Q: A tyrosine on one strand of the target, a bacterial Imm33 domain-containing immunity protein, lies against the CDR3 loop of a nanobody binder.

Target: MFGFKNKKKYKIPGDKIRKLIDSNEGCIATDRITIDGCKVGFMYREVPSPSNPDSGWRFMSGDEDDDYMNNPENHSVYQVNTICNYDTEIIQFLDAPTGTAFIRDQTGKLVLDEDWESPED

Starting binder: EVQLVESGGGLVQPGRSLTLSCAASGFTISSNAMGWYRQAPGKQRELVAAILDEEPNYADSVKGRFTISRDNAKNSIYLQMNSLRPEDTALYYCAILKQIEDDDSDRLFALYWGQGTQVTVSS

Predicted complex (target, then binder):
Amino acid sequence: MFGFKNKKKYKIPGDKIRKLIDSNEGCIATDRITIDGCKVGFMYREVPSPSNPDSGWRFMSGDEDDDYMNNPENHSVYQVNTICNYDTEIIQFLDAPTGTAFIRDQTGKLVLDEDWESPED
Amino acid sequence: EVQLVESGGGLVQPGRSLTLSCAASGFTISSNAMGWYRQAPGKQRELVAAILDEEPNYADSVKGRFTISRDNAKNSIYLQMNSLRPEDTALYYCAILKQIEDDDSDRLFALYWGQGTQVTVSS
């Protein structure tokens, strides 16, 4: 009953998305990845809401400024599998527990961000 | 900065009515699904009403008693709560909602929450 239309033009059309992981869990990602085609530059896993659970994963390119991040139109909800199609390097980290974050370093490698703290809300 | 500010909560007797308001700033509500959640002490936060454009939906526990509406000119949503019961006592949150892309599921996900407004229904 709660279907809503989305008119964004994604970099990878839906019919080109391939199943890369054996999970249908949801996540949040910024348009920098899905519209602009950037790789994941920062990803973290928070505790999902019990009433609307998802994987807890949140993905961004890492170059979003505060105004970009604060605009809800720049974010959407996807299956985690969809984001894997934009950046297959994330797959190896998807089993990390909640409270974990990864950041792409200057060599282009995703590494554990040991200093990151999950938002309390 | 995106802000959702709820108001209109209070202490009321059973059977009475309240109208909650949620004023949004930093974004335009007309392009987003919006909703009301509530959380009673010791309970999980639950979706009670959602609206996109002119199309509302309600949890079974509030159908026929609660009405969600949207005023795009005031960038606000409302929750009219009639025939209030003690079990409606909760902190009520306004939220920005999204549906999961690439999924046939009707499930909604809240991206942002307000601070909440307390509704207490007691004699």

How should I read the comparisons?

A: Structures and binding changes alike are computed, not measured in the lab. Each candidate is built on the best design so far, the reference, and compared with it. Numbering runs sequentially along each chain, following no antibody scheme.

Q: Binder Ile100, in CDR3, rests on that tyrosine, Tyr78, and its neighbour Val77. Suppose Ile100Phe is introduced. What happens to binding?

A: It is predicted to improve greatly, and this becomes the reference. Phe100 keeps both contacts and adds target Gly26. Its ring probably covers surface that glycine, lacking a side chain, leaves open.

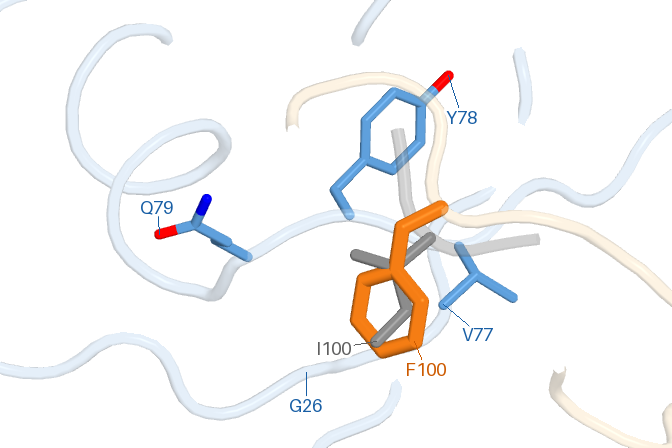
Ile100Phe, with the old side chain gray, the new one orange, and target Gly26, Val77 and Tyr78 blue. Each close-up shows one of several predicted models, with close polar atoms joined by dashes; some don't hold up in repeat predictions, and the text doesn't count them.

Q: How does changing that ring with Phe100Leu, plus Ala110Leu, affect affinity? The binder's Ala110 backbone hydrogen-bonds to target Asn52.

A: Predicted affinity falls sharply. No reliable binding arrangement emerges, so losing the ring is only a possible cause.

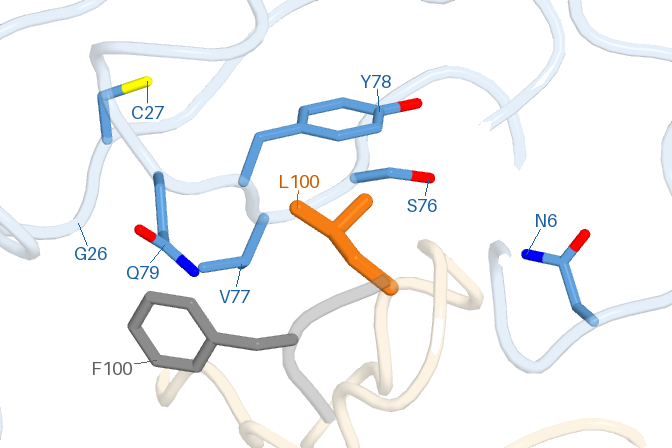
Phe100Leu, overlaid on the reference pose near target Gly26, Val77 and Tyr78.

Q: Is Ser31Ala with Lys98Leu and Glu101Asp a stronger or weaker candidate? In CDR1, Ser31 hydrogen-bonds to target Glu73. In CDR3, Lys98 bonds to the target backbone at Pro72 and His75, and Glu101 to target Asn6, Tyr10 and Val77.

A: Much weaker, by prediction. The binder finds no settled placement. All three mutations could cost hydrogen bonds, and their effects cannot be separated.

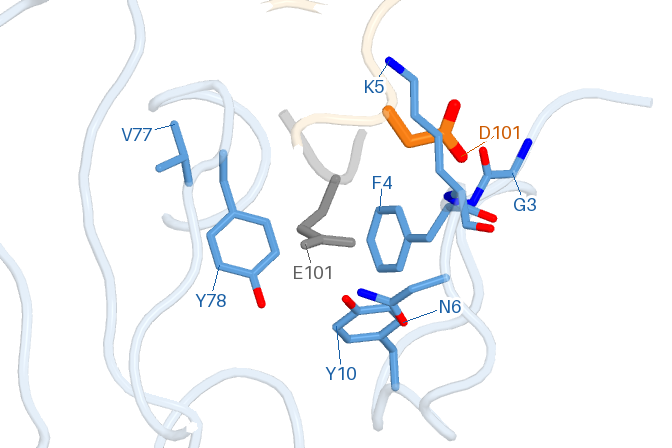
Glu101Asp, overlaid on the reference pose near target Asn6, Tyr10 and Val77.

Q: Do Gln99Lys and Phe100Pro weaken binding? Binder Gln99 only grazes target Lys5 and Val77, while Phe100 covers the Gly26 patch.

A: Yes, predicted binding drops steeply. The binder shifts, Lys99 meets target Phe4, and Pro100 retains only target Val77. Proline probably covers too little and constrains the loop.

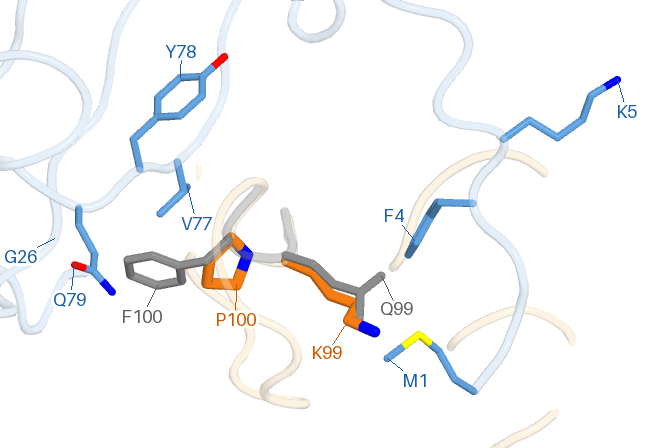
Phe100Pro and Gln99Lys beside target Phe4, Gly26, Val77 and Tyr78.

Q: Characterise the outcome of Phe27His, Asp102Ile and Leu108Tyr. In CDR1, Phe27 leans on target Pro72. In CDR3, Asp102 hydrogen-bonds to target Gln79 and Thr82, and Leu108 brushes target Asn52.

A: Severely impaired binding is predicted. Ile102 reaches target Tyr10, Ile17 and Tyr86, but His27 and Tyr108 have no lasting partners, and the binder shifts. Lost packing around target Pro72 may outweigh the gain.

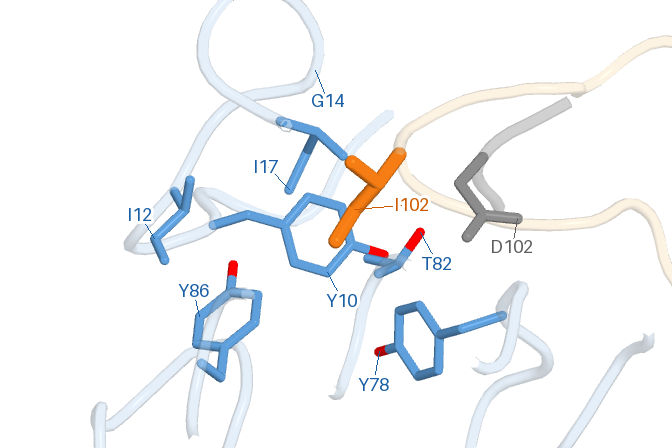
Asp102Ile among target Tyr10, Ile17, Thr82 and Tyr86.

Q: Suppose Phe27Met alters that Pro72 contact, and Arg107Leu replaces a CDR3 arginine bonded to the backbone of target Asn24. What happens?

A: Binding is expected to weaken greatly. There is no dependable pose to show which mutation matters, though leucine's side chain cannot make that hydrogen bond.

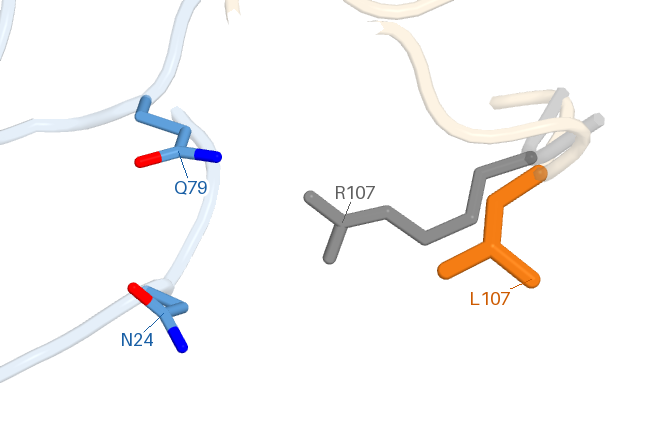
Arg107Leu near target Asn24 and Gln79.

Q: How does Lys98Tyr alone change affinity? Besides its bonds to the target backbone, the lysine lies against target Val77.

A: It lowers predicted affinity substantially. The binder adopts a different pose, with Tyr98 on target Tyr78. A rigid ring probably cannot replace a flexible amine reaching backbone carbonyls.

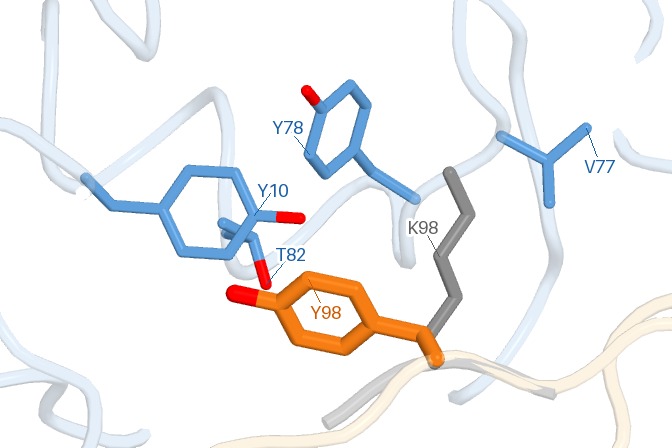
Lys98Tyr near target Val77 and Tyr78, with the old binder overlaid on the new pose.

Q: Is Phe100Arg with Glu101Asp and Asp103Asn stronger or weaker? Binder Phe100 and Glu101 both touch target Tyr78, and Asp103's backbone bonds to target Lys5.

A: Far weaker, the prediction suggests, with no convincing pose. Arginine may suit the largely nonpolar patch poorly, but its effect is not isolated.

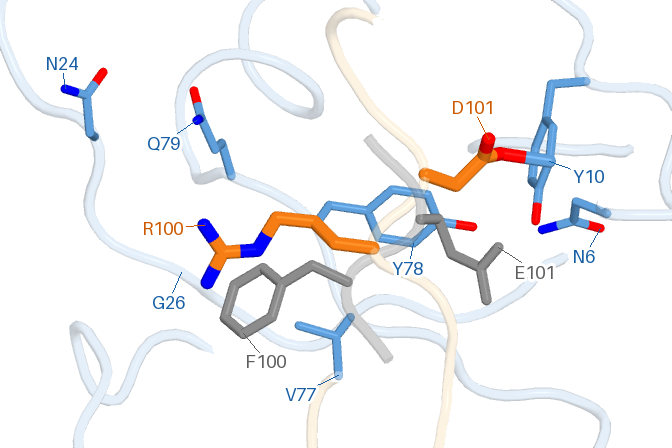
Glu101Asp and Phe100Arg near target Tyr10, Gly26, Val77 and Tyr78.

Q: Do Thr28Ser, Phe100Tyr and Glu101Tyr weaken binding? Thr28, in CDR1, has no regular target partner; the other two sit along target Val77 and Tyr78.

A: No, modelled binding looks unaffected, and the reference stays. Despite a shift, Tyr100 keeps phenylalanine's contacts. Tyr101 exchanges glutamate's side-chain bonds for one to the backbone of target Gly14, and still pairs backbone to backbone with Val77. The preserved ring and pairing may be enough.

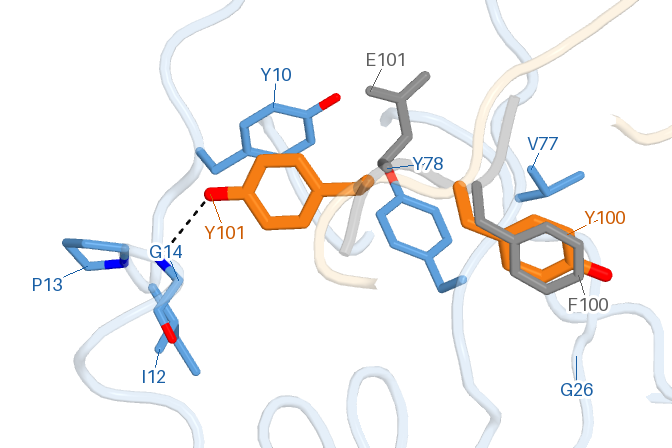
Glu101Tyr and Phe100Tyr beside target Gly14, Gly26, Val77 and Tyr78.

Q: Characterise Asp102Thr. The aspartate touches target Tyr78 as well as bonding to Gln79 and Thr82.

A: Predicted binding is heavily impaired. Thr102 touches target Tyr10 and Gly14 instead, apparently too little to repay the lost hydrogen bonds.

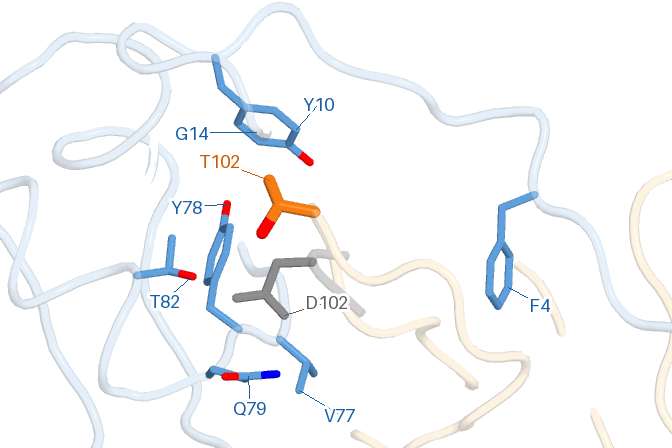
Asp102Thr among target Tyr10, Gly14, Gln79 and Thr82.

Q: Suppose Leu52Tyr comes with Phe100Pro. What follows? Leu52, in CDR2, has no stable target contact, while Phe100 lies over target Gly26, Val77 and Tyr78.

A: Much weaker binding is expected, and the binder's placement is uncertain. Proline is the likelier cause, since both candidates carrying it fare poorly, though neither tests it alone.

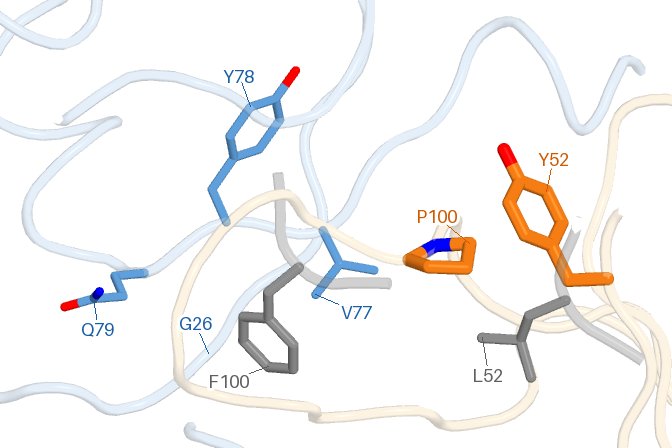
Phe100Pro and Leu52Tyr, overlaid on the reference pose with target Gly26, Val77 and Tyr78.

Q: How do Asn32Leu and Asp102Tyr change affinity? Asn32, in CDR1, skims target Glu73, and Asp102 holds target Gln79 and Thr82.

A: They raise predicted affinity, and both join the reference. The binder shifts, settling Leu32 against target Pro72 and Glu73. Tyr102 nestles among target Tyr10, Gly14, Ile17, Tyr78 and Thr82, hydrogen-bonding to Tyr86 and the Ile12 backbone. Tyrosine plausibly suits this pocket by combining bulk with a polar tip, though either mutation may contribute.

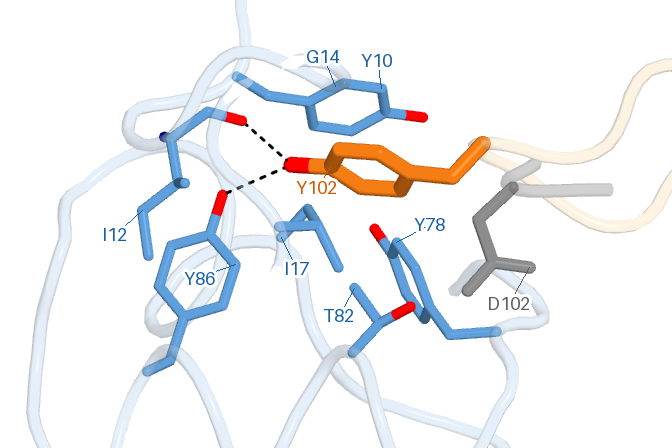
Asp102Tyr among target Tyr10, Ile12, Ile17 and Tyr86.

Q: Is Thr28Ser with Leu52Tyr and Leu97Ile stronger or weaker? These sit in CDR1, CDR2 and CDR3 respectively, and none consistently touches the target.

A: Stronger, by prediction, and all three carry forward. Tyr52 and Ile97 both meet target Phe4, while Ser28 stays out of contact. Better enclosure of that hydrophobic ring is the likely reason.

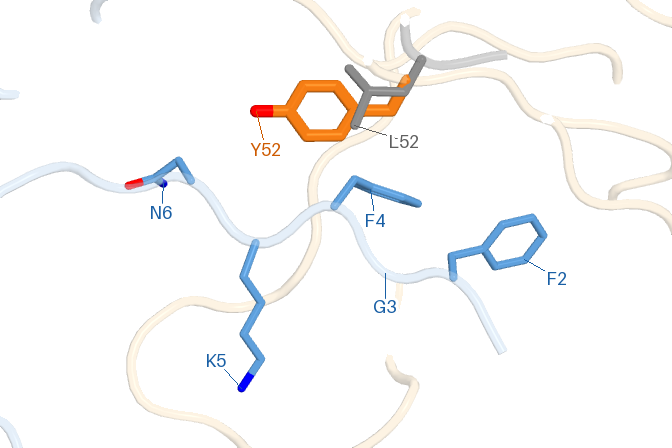
Leu52Tyr beside target Phe2, Gly3 and Phe4.

Q: Do the reversions Leu32Asn and Tyr52Leu weaken binding? They alter the contacts with target Pro72, Glu73 and Phe4.

A: Yes, in the prediction they do. Asn32 hardly reaches its partners. Leu52 still touches target Phe4, but binder Ile97 no longer does. Thinner packing at either site could explain it.

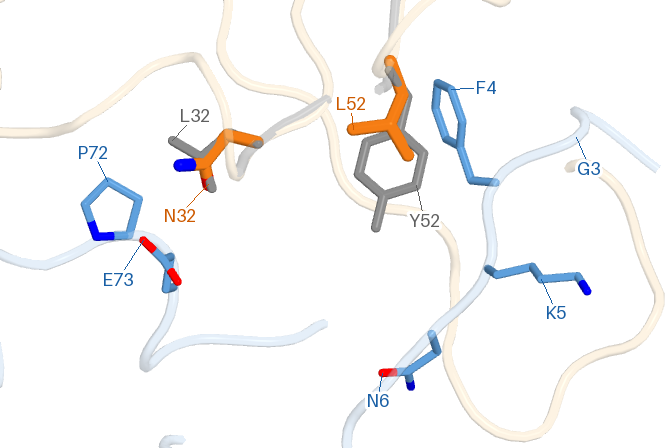
Tyr52Leu and Leu32Asn with target Phe4, Pro72 and Glu73.

Q: Characterise Glu101Ile. The glutamate's side chain hydrogen-bonds to target Asn6 and Tyr10.

A: Computed binding is essentially unchanged, so the reference keeps glutamate. Ile101 loses those bonds but retains packing against target Tyr10 and Tyr78 and backbone pairing with Val77. The side-chain bonds therefore seem dispensable.

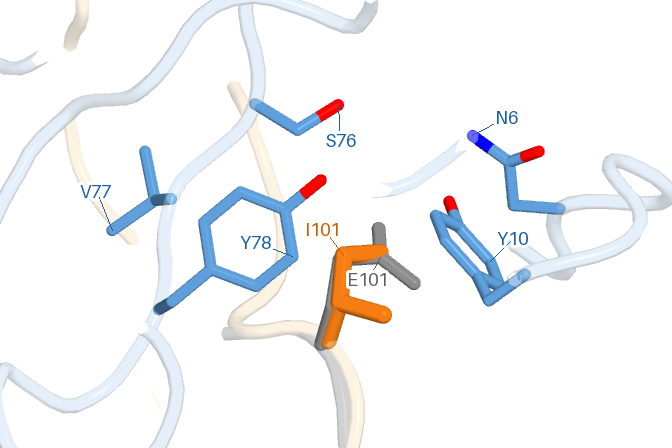
Glu101Ile beside target Asn6, Tyr10, Val77 and Tyr78.

Q: Suppose CDR1 takes Phe27His, Leu32Glu and Ala33Gly. What happens? Phe27 and Leu32 share target Pro72, and Ala33 touches target Phe4.

A: Binding is predicted to weaken. His27 contacts target Pro72 and Glu73, but Glu32 brings negative charge near that same glutamate, and Gly33 loses its contact. Repulsion and reduced packing may both contribute.

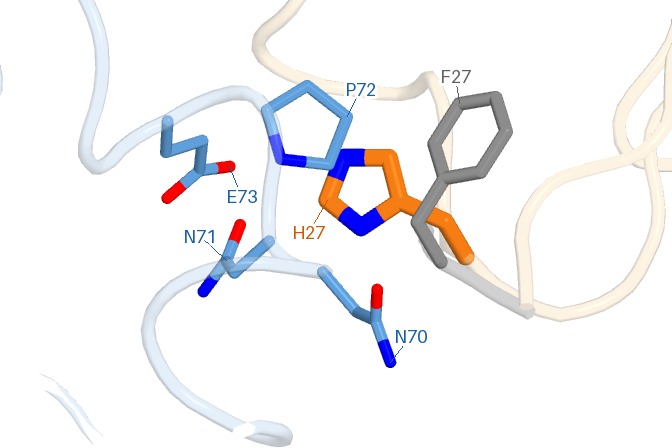
Phe27His near target Pro72 and Glu73.

Q: How does Tyr102Ser change affinity? The tyrosine spans the target pocket from Tyr10 to Tyr86.

A: It lowers predicted affinity. Ser102 touches only target Thr82. Serine keeps a hydroxyl but is probably too short to fill the pocket or reach tyrosine's bonding partners.

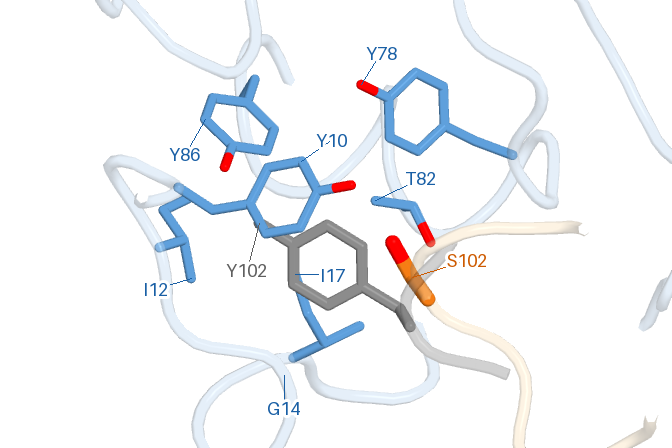
Tyr102Ser among target Tyr10, Ile12, Thr82 and Tyr86.

Q: Which design comes out best overall?

A: The one carrying Thr28Ser, Asn32Leu, Leu52Tyr, Leu97Ile, Ile100Phe and Asp102Tyr, which is predicted to bind far better than the start.

Final binder: EVQLVESGGGLVQPGRSLTLSCAASGFSISSLAMGWYRQAPGKQRELVAAIYDEEPNYADSVKGRFTISRDNAKNSIYLQMNSLRPEDTALYYCAIIKQFEYDDSDRLFALYWGQGTQVTVSS

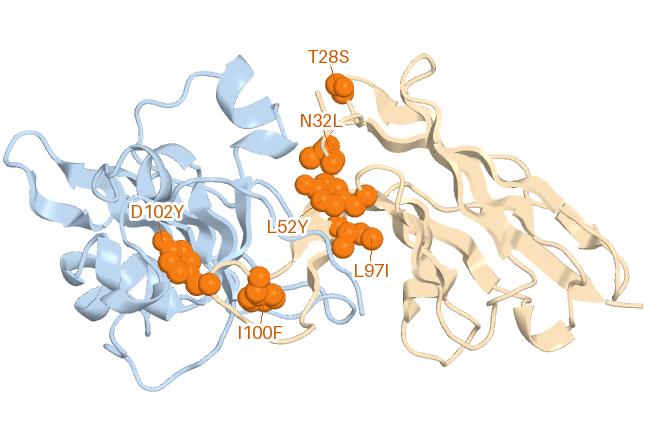
The final complex, with the target pale blue, the binder pale orange and the side chains that differ from the start as orange spheres.

Q: What does this target want from a binder?

A: The predictions favor a CDR3 laid along target Val77 and Tyr78. Within that loop, they favor Lys98 bonding to the target backbone, an aromatic ring at 100 over target Gly26, and Tyr102 filling the pocket by target Ile17 and Tyr86. Binder position 101 accepts glutamate, isoleucine or tyrosine with its backbone pairing intact, whereas aspartate appears only in much weaker combinations.

Around that core, they favor hydrophobic cover: binder Phe27 and Leu32 on target Pro72, and binder Ala33, Tyr52 and Ile97 on target Phe4, although this evidence comes from grouped mutations. In the binder, they argue against tyrosine at 98 and serine or threonine at 102, and, less directly, against losing the ring at 100 or placing negative charge beside target Glu73.